# Reading a Nanobody Interface, One Substitution at a Time

The target is the disease resistance R13L4/SHOC-2-like LRR domain-containing protein from Vigna.

Target sequence: MLEGLTSLRTLDIHYCKKLKSLSEGVRHLAHLESLKIIDCPELMDLSSNMRQLTALQFVSISGYSTLPYGFQRVPFLRTLAITNCRSISLSDWVGDMTTLERLSIRNCEELRSLPSSIQRLINLSYLTIYCCPHLQERCKRETGEDWQYINHIPQLGLYP

Starting nanobody, numbered sequentially along the chain: QVQLVESGGGLVQAGGSLRLSCAASGFTSDDLLERWYRQAPGKEREWVAAINVIRDKTYYADSVKGRFTISRDNAKNTVYLQMNSLKPEDTAVYYCNVVDFKNPYKPSDYWGQGTQVTVSA

Computed backbone of the complex, before any changes:
Amino acid sequence: MLEGLTSLRTLDIHYCKKLKSLSEGVRHLAHLESLKIIDCPELMDLSSNMRQLTALQFVSISGYSTLPYGFQRVPFLRTLAITNCRSISLSDWVGDMTTLERLSIRNCEELRSLPSSIQRLINLSYLTIYCCPHLQERCKRETGEDWQYINHIPQLGLYP
Amino acid sequence: QVQLVESGGGLVQAGGSLRLSCAASGFTSDDLLERWYRQAPGKEREWVAAINVIRDKTYYADSVKGRFTISRDNAKNTVYLQMNSLKPEDTAVYYCNVVDFKNPYKPSDYWGQGTQVTVSA
């Protein structure tokens, strides 16, 4: 279905309440650089689409209860922006996105903690956390319970 | 060109009040996080308060909760910091800061020049 769109550089998927998986054709978007998923709460597992997306560098996910599984399969993912997440935690597989250079977490008011696996993101140069009150407390310099997981990251934009 | 201009600083006795203003111009987006920071002599700059413009939500550092109130006049693109029950410990240069999320992958961060607040015993 999407195979005729192989030149596509940006794919925005918005307000798809019943969408449970992406089309098999998505794996053929060889030039796709940016993927935005907004308010698709039933998308839970994207791993079958992600491995072949060799141009994909920018992913933005907004308005979800649980971060969809599979972004650790993207071979060259550089930037992940997580916005308006209703979950209390991020899954351990987040630490498998080892190519990631920038992580932005915004407006995730229920998110209580970072997984310890974030230490495995050895290429992470920027971590920004905005408007996430529980994470603000957990990531306080030297005193926060999660400080030990992030203190090696060169650029930290913590606090609102 | 983005500009942030603080005003309203000055000298006040402990227990008094001041209202700081930050007039913002040059922003083409309303997806903004507007913040106040302060830096006392010999100390690191510290966060004081924030307002998320679109979500209309406010946040405060523990040291100022109940005494300081951040607010915004959308018509004037001006953010305010109402500082009540001031203590000598509040003496600092206060800075306005805005984070613009127009590009969610690389938000832009802007600072004003600062305004002095001095609280005498």

Every structure and every verdict below is a prediction model's view of the interface; none is a laboratory measurement.

## 1. P104I

Problem: Position 104 lies in the binder's CDR3. Where does the P104I variant stand relative to the running best, here the starting design, in predicted binding to the target?

Solution: Ahead of it, by the model's estimate, so Ile104 is carried forward. The old Pro104 only grazes the target's Ala81 and Ser104, while Ile104 packs against the target's Ser60. A plausible reason is that the larger, flexible hydrophobic side chain fills space the proline leaves open.

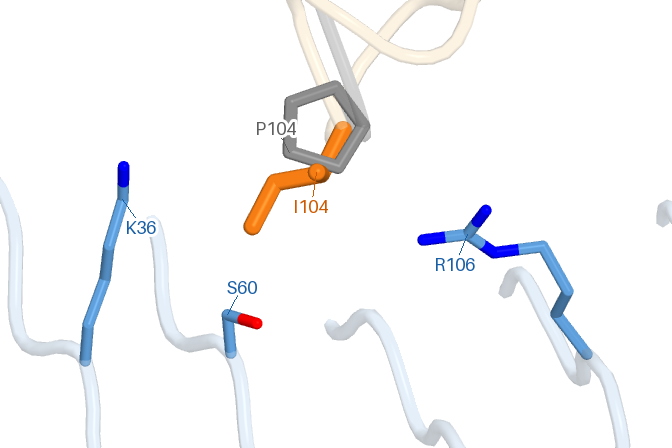
P104I in close-up, with the old side chain in gray, the new one in orange and the target's Lys36, Ser60 and Arg106 in blue. Dashes in these pictures mark polar contacts in a single prediction; the discussion ignores those that don't recur across predictions.

## 2. K102S + P107E

Problem: Both substitutions fall in CDR3. Do they, taken together, enhance the predicted binding of the binder to the target?

Solution: Yes, binding is predicted to improve, and the pair joins the running best. Lys102 has no lasting contact; Ser102 makes a hydrogen bond through its backbone to the target's Lys36. Pro107 hardly meets Tyr130, whereas Glu107 forms a salt bridge with the target's Arg102. Elsewhere, binder Asp31 loses its salt bridge with Arg106. An acidic residue near target arginines makes chemical sense, but the round cannot divide the credit.

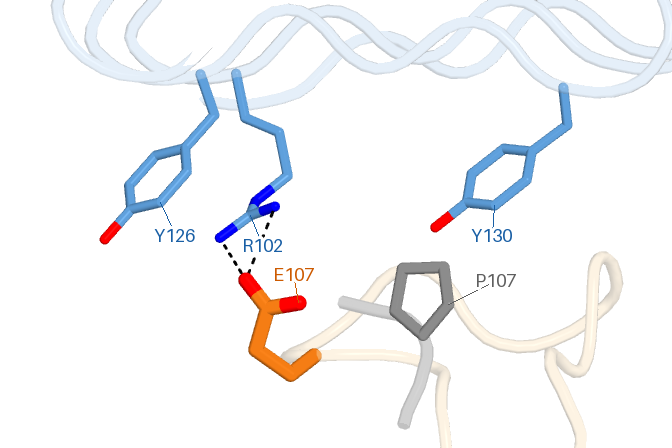
P107E in close-up, with the target's Arg102, Tyr126 and Tyr130.

## 3. V99R

Problem: Val99 is a small hydrophobic residue in CDR3. Following V99R, how does the binder compare with the running best in its predicted binding?

Solution: It is expected to bind far worse, and the running best stands. Val99 packs on the target's Tyr130; with Arg99, the model finds no placement it trusts. The likely trouble is a long, charged side chain where a compact hydrophobic one had rested against an aromatic ring.

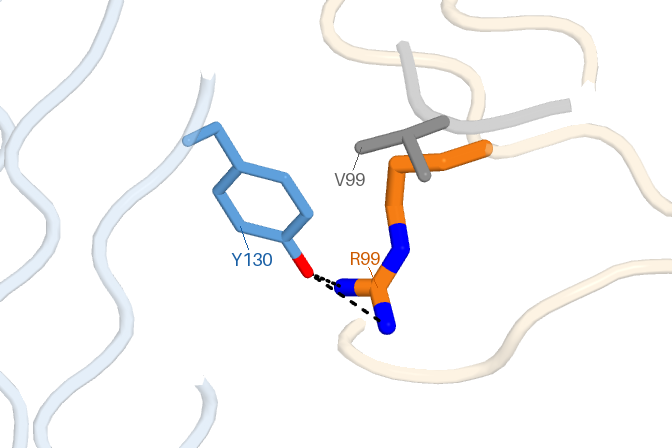
V99R in close-up, with the target's Tyr130.

## 4. Y59L + I104Q

Problem: One substitution is in CDR2, the other in CDR3. Where does this double variant stand relative to the running best in predicted binding?

Solution: Behind it, so neither change is kept. Tyr59 packs on the target's Cys131 and Pro160, and Leu59 keeps only Pro160. Ile104 sits against Phe58 and Ser60; Gln104 trades Phe58 for Lys36. The whole pose shifts too, and binder Trp47 leaves Pro160. Both positions give up some hydrophobic contact, which may explain the loss, though the blame cannot be apportioned.

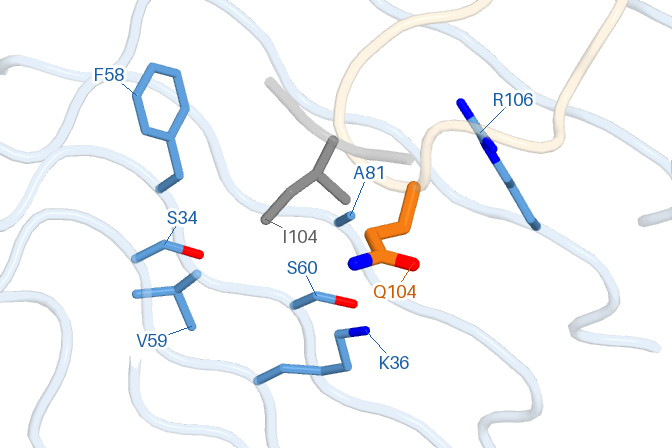
I104Q in close-up, with the target's Ser34, Lys36, Phe58, Val59, Ser60, Ala81 and Arg106.

## 5. N52D + Y59W

Problem: Both substitutions are in CDR2. Does the N52D + Y59W variant enhance predicted binding to the target?

Solution: No, it is predicted to reduce binding greatly, and the running best is unchanged. That may surprise: Asn52 has a hydrogen bond to the target's Asn107, and Asp52 replaces it with a salt bridge to Arg106. Trp59 packs on Asn107 and Cys131 and hydrogen-bonds to Glu109. But the pose moves, and binder Leu33 and Arg35 lose their contacts with Pro160. The contacts alone do not account for so large a drop.

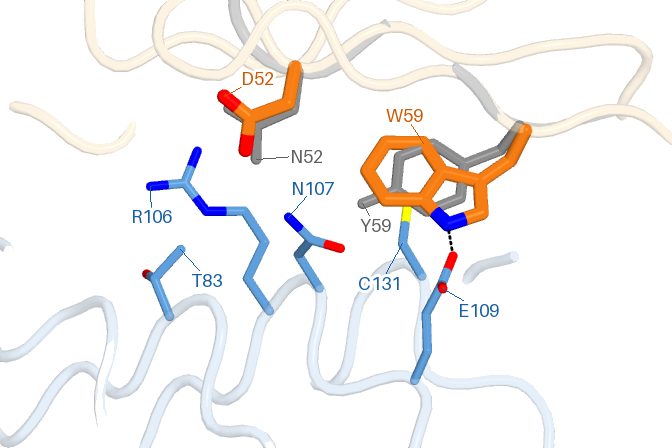
Y59W and N52D in close-up, the old binder laid onto the new pose, with the target's Thr83, Arg106, Asn107, Glu109 and Cys131.

## 6. Y105M

Problem: This round turns to Tyr105 in CDR3. Following Y105M, how does the binder compare with the running best in its predicted binding?

Solution: It is predicted to bind comparably, and Tyr105 stays. The tyrosine hydrogen-bonds to the target's Ser34 and packs on Ser34 and Phe58. Met105 keeps only the Phe58 packing. The inference is that hydrophobic contact with Phe58 suffices here, and that the hydrogen bond adds little.

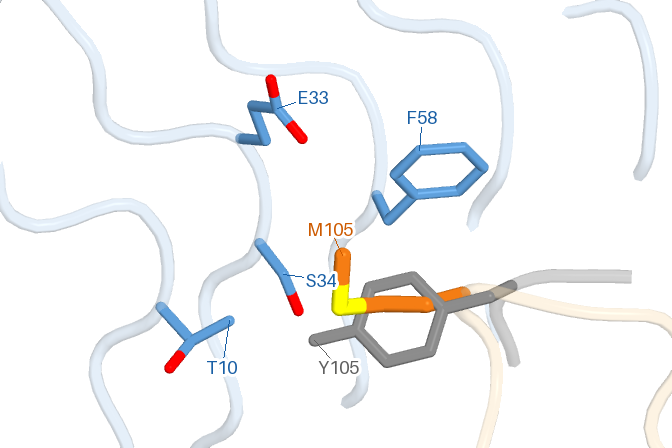
Y105M in close-up, with the target's Thr10, Glu33, Ser34 and Phe58.

## 7. N52F

Problem: Position 52 in CDR2 returns, this time with an aromatic residue. Where does the N52F variant stand relative to the running best in predicted binding?

Solution: Ahead of it, so Phe52 is carried forward. The hydrogen bond from Asn52 to the target's Asn107 gives way to packing on Arg106, Asn107 and Cys131. The pose shifts, and binder Arg55 gains a salt bridge with Asp39 and a hydrogen bond to Ser62, while Leu33 and Arg35 lose contacts with Pro160. The broader aromatic surface probably helps, though the shift in pose may contribute as much.

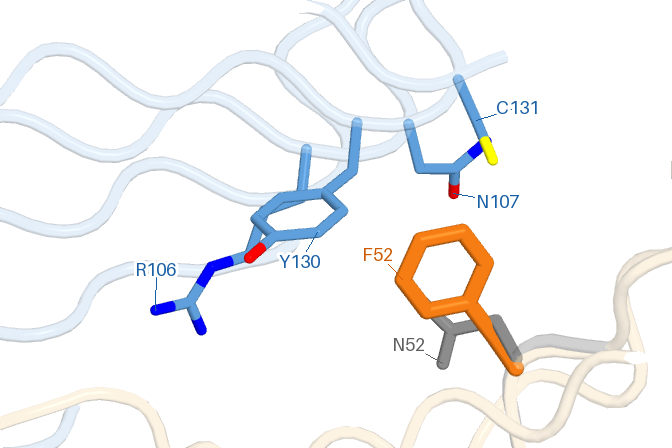
N52F in close-up, the old binder laid onto the new pose, with the target's Arg106, Asn107, Tyr130 and Cys131.

## 8. F101D

Problem: Phe101 belongs to CDR3. Does F101D enhance predicted binding to the target?

Solution: No, predicted binding falls sharply, and Phe101 remains. It packs on the target's Arg106 and Tyr130, and with Asp101 no pose can be placed with confidence. One might hope that an acid would pair with Arg106, but the model shows no such rescue. Losing a large aromatic surface is the likelier reason.

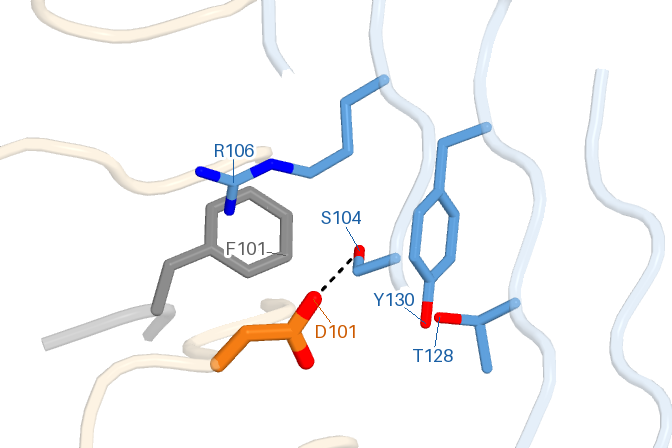
F101D in close-up, with the target's Ser104, Arg106, Thr128 and Tyr130.

## 9. I104P + E107P

Problem: Two CDR3 residues become proline together. Following I104P + E107P, how does the binder compare with the running best?

Solution: It is predicted to bind far worse, and both prolines are dropped. Pro104 still packs on the target's Phe58, as Ile104 does. Position 107 changes more: Glu107 has a salt bridge with Arg106, hydrogen bonds to Ser104, Thr128 and Tyr130, and packing on Tyr130, while Pro107 has no lasting contact. Losing the acidic group is the natural suspect, though the pair leaves this unproven.

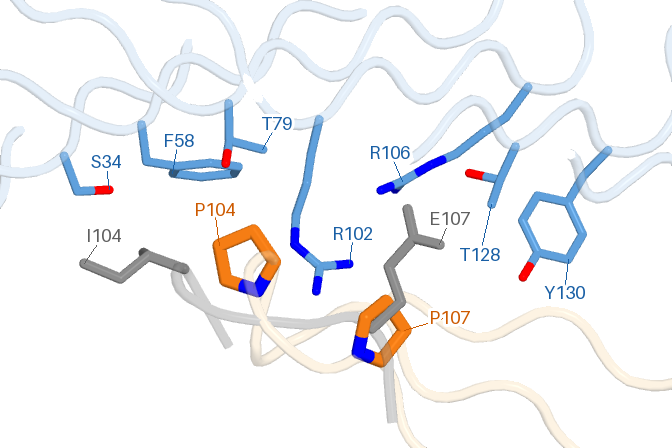
I104P and E107P in close-up, with the target's Ser34, Phe58, Thr79, Arg102, Arg106, Thr128 and Tyr130.

## 10. R55A + E107D

Problem: Arg55 in CDR2 and Glu107 in CDR3 are both shortened. Where does the variant stand relative to the running best in predicted binding?

Solution: Behind it, so both original residues stay. Arg55 has a salt bridge with the target's Asp39, a hydrogen bond to Ser62 and packing on Ser62 and Asn84; Ala55 merely brushes Asn107. Asp107 keeps its charge, with salt bridges to Arg102 and Arg106 and a hydrogen bond to Tyr130, but loses the hydrogen bonds to Ser104 and Thr128. Shorter reach may hurt at either site, and the round does not say which matters more.

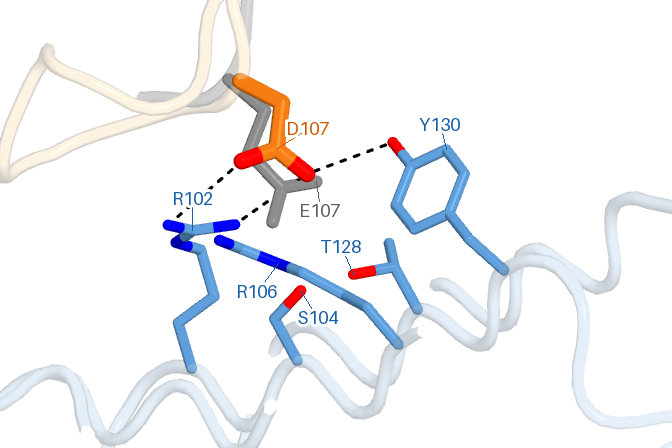
E107D in close-up, with the target's Arg102, Ser104, Arg106, Thr128 and Tyr130.

## 11. F52N + I104L

Problem: CDR2 goes back to asparagine at 52 while CDR3 takes leucine at 104. Does this pair enhance predicted binding?

Solution: No, it is predicted to weaken binding greatly, and the running best holds. Asn52 recovers its hydrogen bond to the target's Asn107 but gives up Phe52's packing on Arg106, Asn107 and Cys131. Leu104 packs on Phe58 and Ser60, so contact there persists. The pose shifts, and Arg55 loses its salt bridge with Asp39. Losing the aromatic at 52 fits round 7, but leucine's share is unknown.

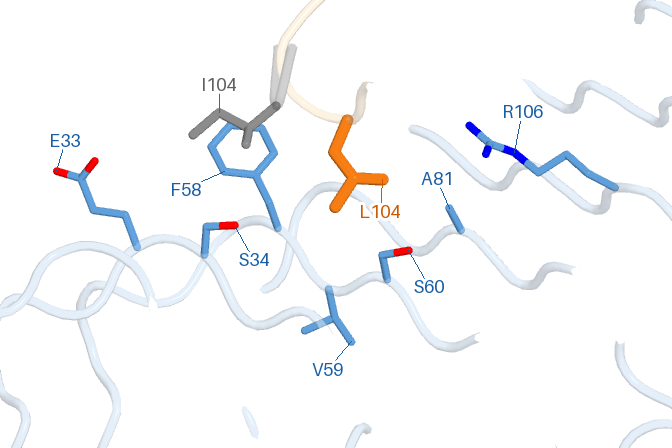
I104L in close-up, with the target's Glu33, Ser34, Phe58, Val59, Ser60, Ala81 and Arg106.

## 12. Y59N + Y105D

Problem: Two tyrosines, one in CDR2 and one in CDR3, are replaced. Following Y59N + Y105D, how does the binder compare with the running best?

Solution: It is expected to bind far worse, and both tyrosines stay. Tyr59 hydrogen-bonds to the target's Asn107 and Glu109 and packs on Glu109 and Cys131; Asn59 only skims these residues. Tyr105 now has little contact, and Asp105 gains a salt bridge with Arg78. That gain does not offset the damage, which may come largely from the smaller side chain at 59.

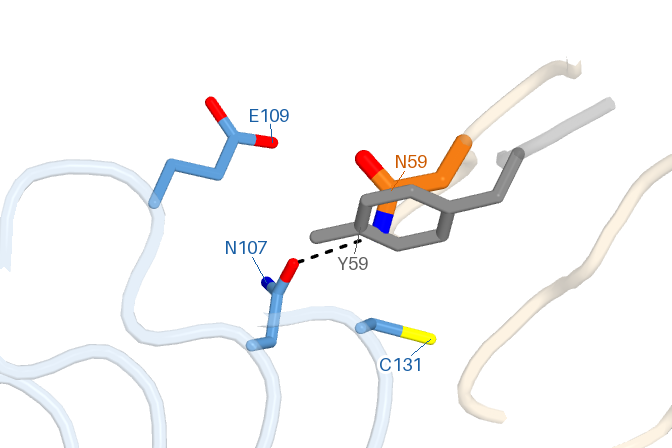
Y59N in close-up, with the target's Asn107, Glu109 and Cys131.

## 13. K106R

Problem: One basic CDR3 residue replaces another. Where does the K106R variant stand relative to the running best in predicted binding?

Solution: Level with it, so Lys106 is retained. Either side chain makes only glancing contact with the target's Arg102. All three residues are positively charged, so neither version offers an attractive partner, which fits the lack of change.

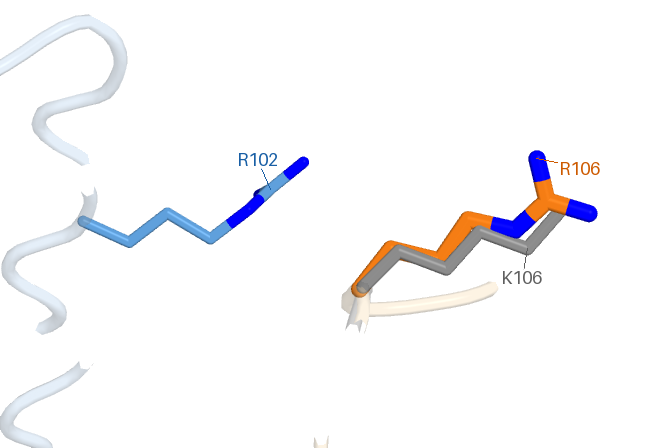
K106R in close-up, with the target's Arg102.

## 14. Y59I

Problem: Position 59 in CDR2 is now changed alone. Does Y59I enhance predicted binding to the target?

Solution: No, predicted binding drops steeply, and Tyr59 stays. Ile59 still packs on the target's Cys131, but the hydrogen bonds to Asn107 and Glu109 disappear, along with the packing on Glu109. It seems hydrophobicity alone is not enough here, and that tyrosine's mix of ring and polar group is what suits the site.

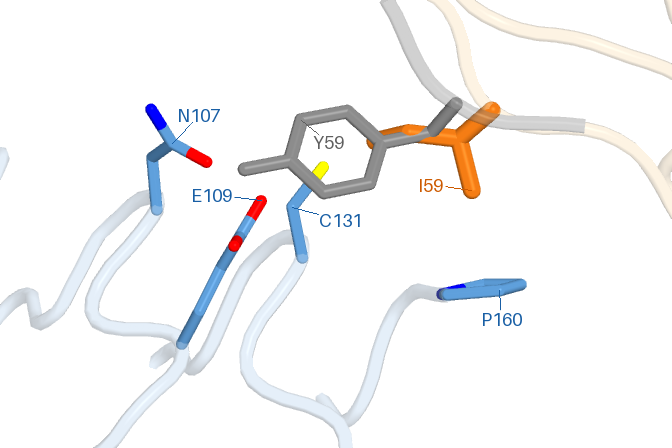
Y59I in close-up, with the target's Asn107, Glu109, Cys131 and Pro160.

## 15. I54R + S108F

Problem: One substitution is in CDR2, the other in CDR3. Following I54R + S108F, how does the binder compare with the running best?

Solution: It is predicted to bind better, and both changes are carried forward. Ile54 scarcely meets the target's Tyr15 and Ile38; Arg54 packs on Ile38. Neither Ser108 nor Phe108 has a lasting target contact. Nearby, Arg55 gains a hydrogen bond to Asn84. Arginine's longer side chain may explain its added contact, but the effect of Phe108 remains unexplained and the credit unshared.

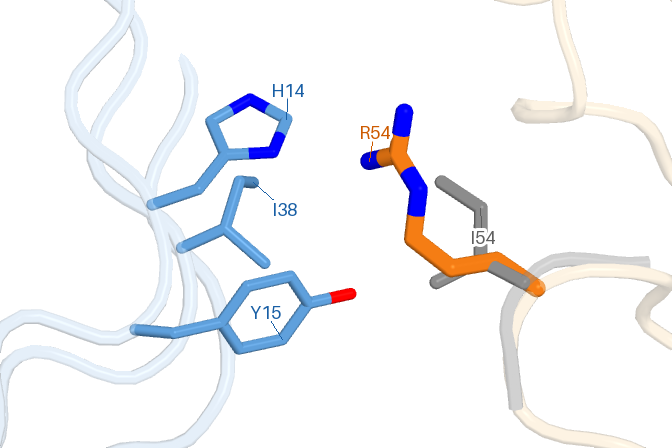
I54R in close-up, with the target's His14, Tyr15 and Ile38.

## What this target wants from a binder

The variant from round 15 is the overall best, predicted to bind far better than the starting design. It carries N52F, I54R, K102S, P104I, P107E and S108F.

Final design: QVQLVESGGGLVQAGGSLRLSCAASGFTSDDLLERWYRQAPGKEREWVAAIFVRRDKTYYADSVKGRFTISRDNAKNTVYLQMNSLKPEDTAVYYCNVVDFSNIYKEFDYWGQGTQVTVSA

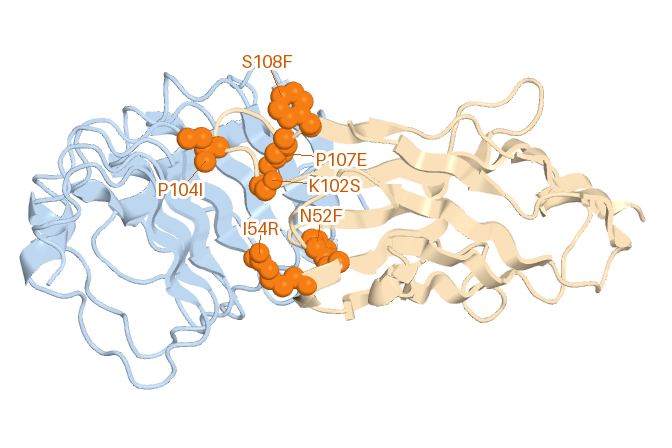
The whole final complex, with the target in pale blue, the binder in pale orange and the side chains that differ from the start as orange spheres.

The predictions favor a hydrophobic and aromatic core with charged residues placed around it. Around the target's Arg106, Tyr130 and Cys131, they favor Phe at 52, Val at 99 and Phe at 101; charge at 99 or 101 is best avoided. Position 59 favors Tyr, which combines packing with hydrogen bonds to Asn107 and Glu109. Ile lost heavily there on its own, and Leu, Trp and Asn each appeared in losing pairs.

Glu at 107 suits the target's arginines, although its support comes only from paired substitutions. Arg55, which reaches Asp39, also looks worth keeping, with the same doubt. At 104, Ile outperforms Pro in the starting design; Gln, Leu and a return to Pro were tested only in losing pairs. Positions 105 and 106 look more forgiving: Met105 and Arg106 each left predicted binding about level. The benefits of Ser102, Arg54 and Phe108 are still tied to their partners, and would need single substitutions to separate.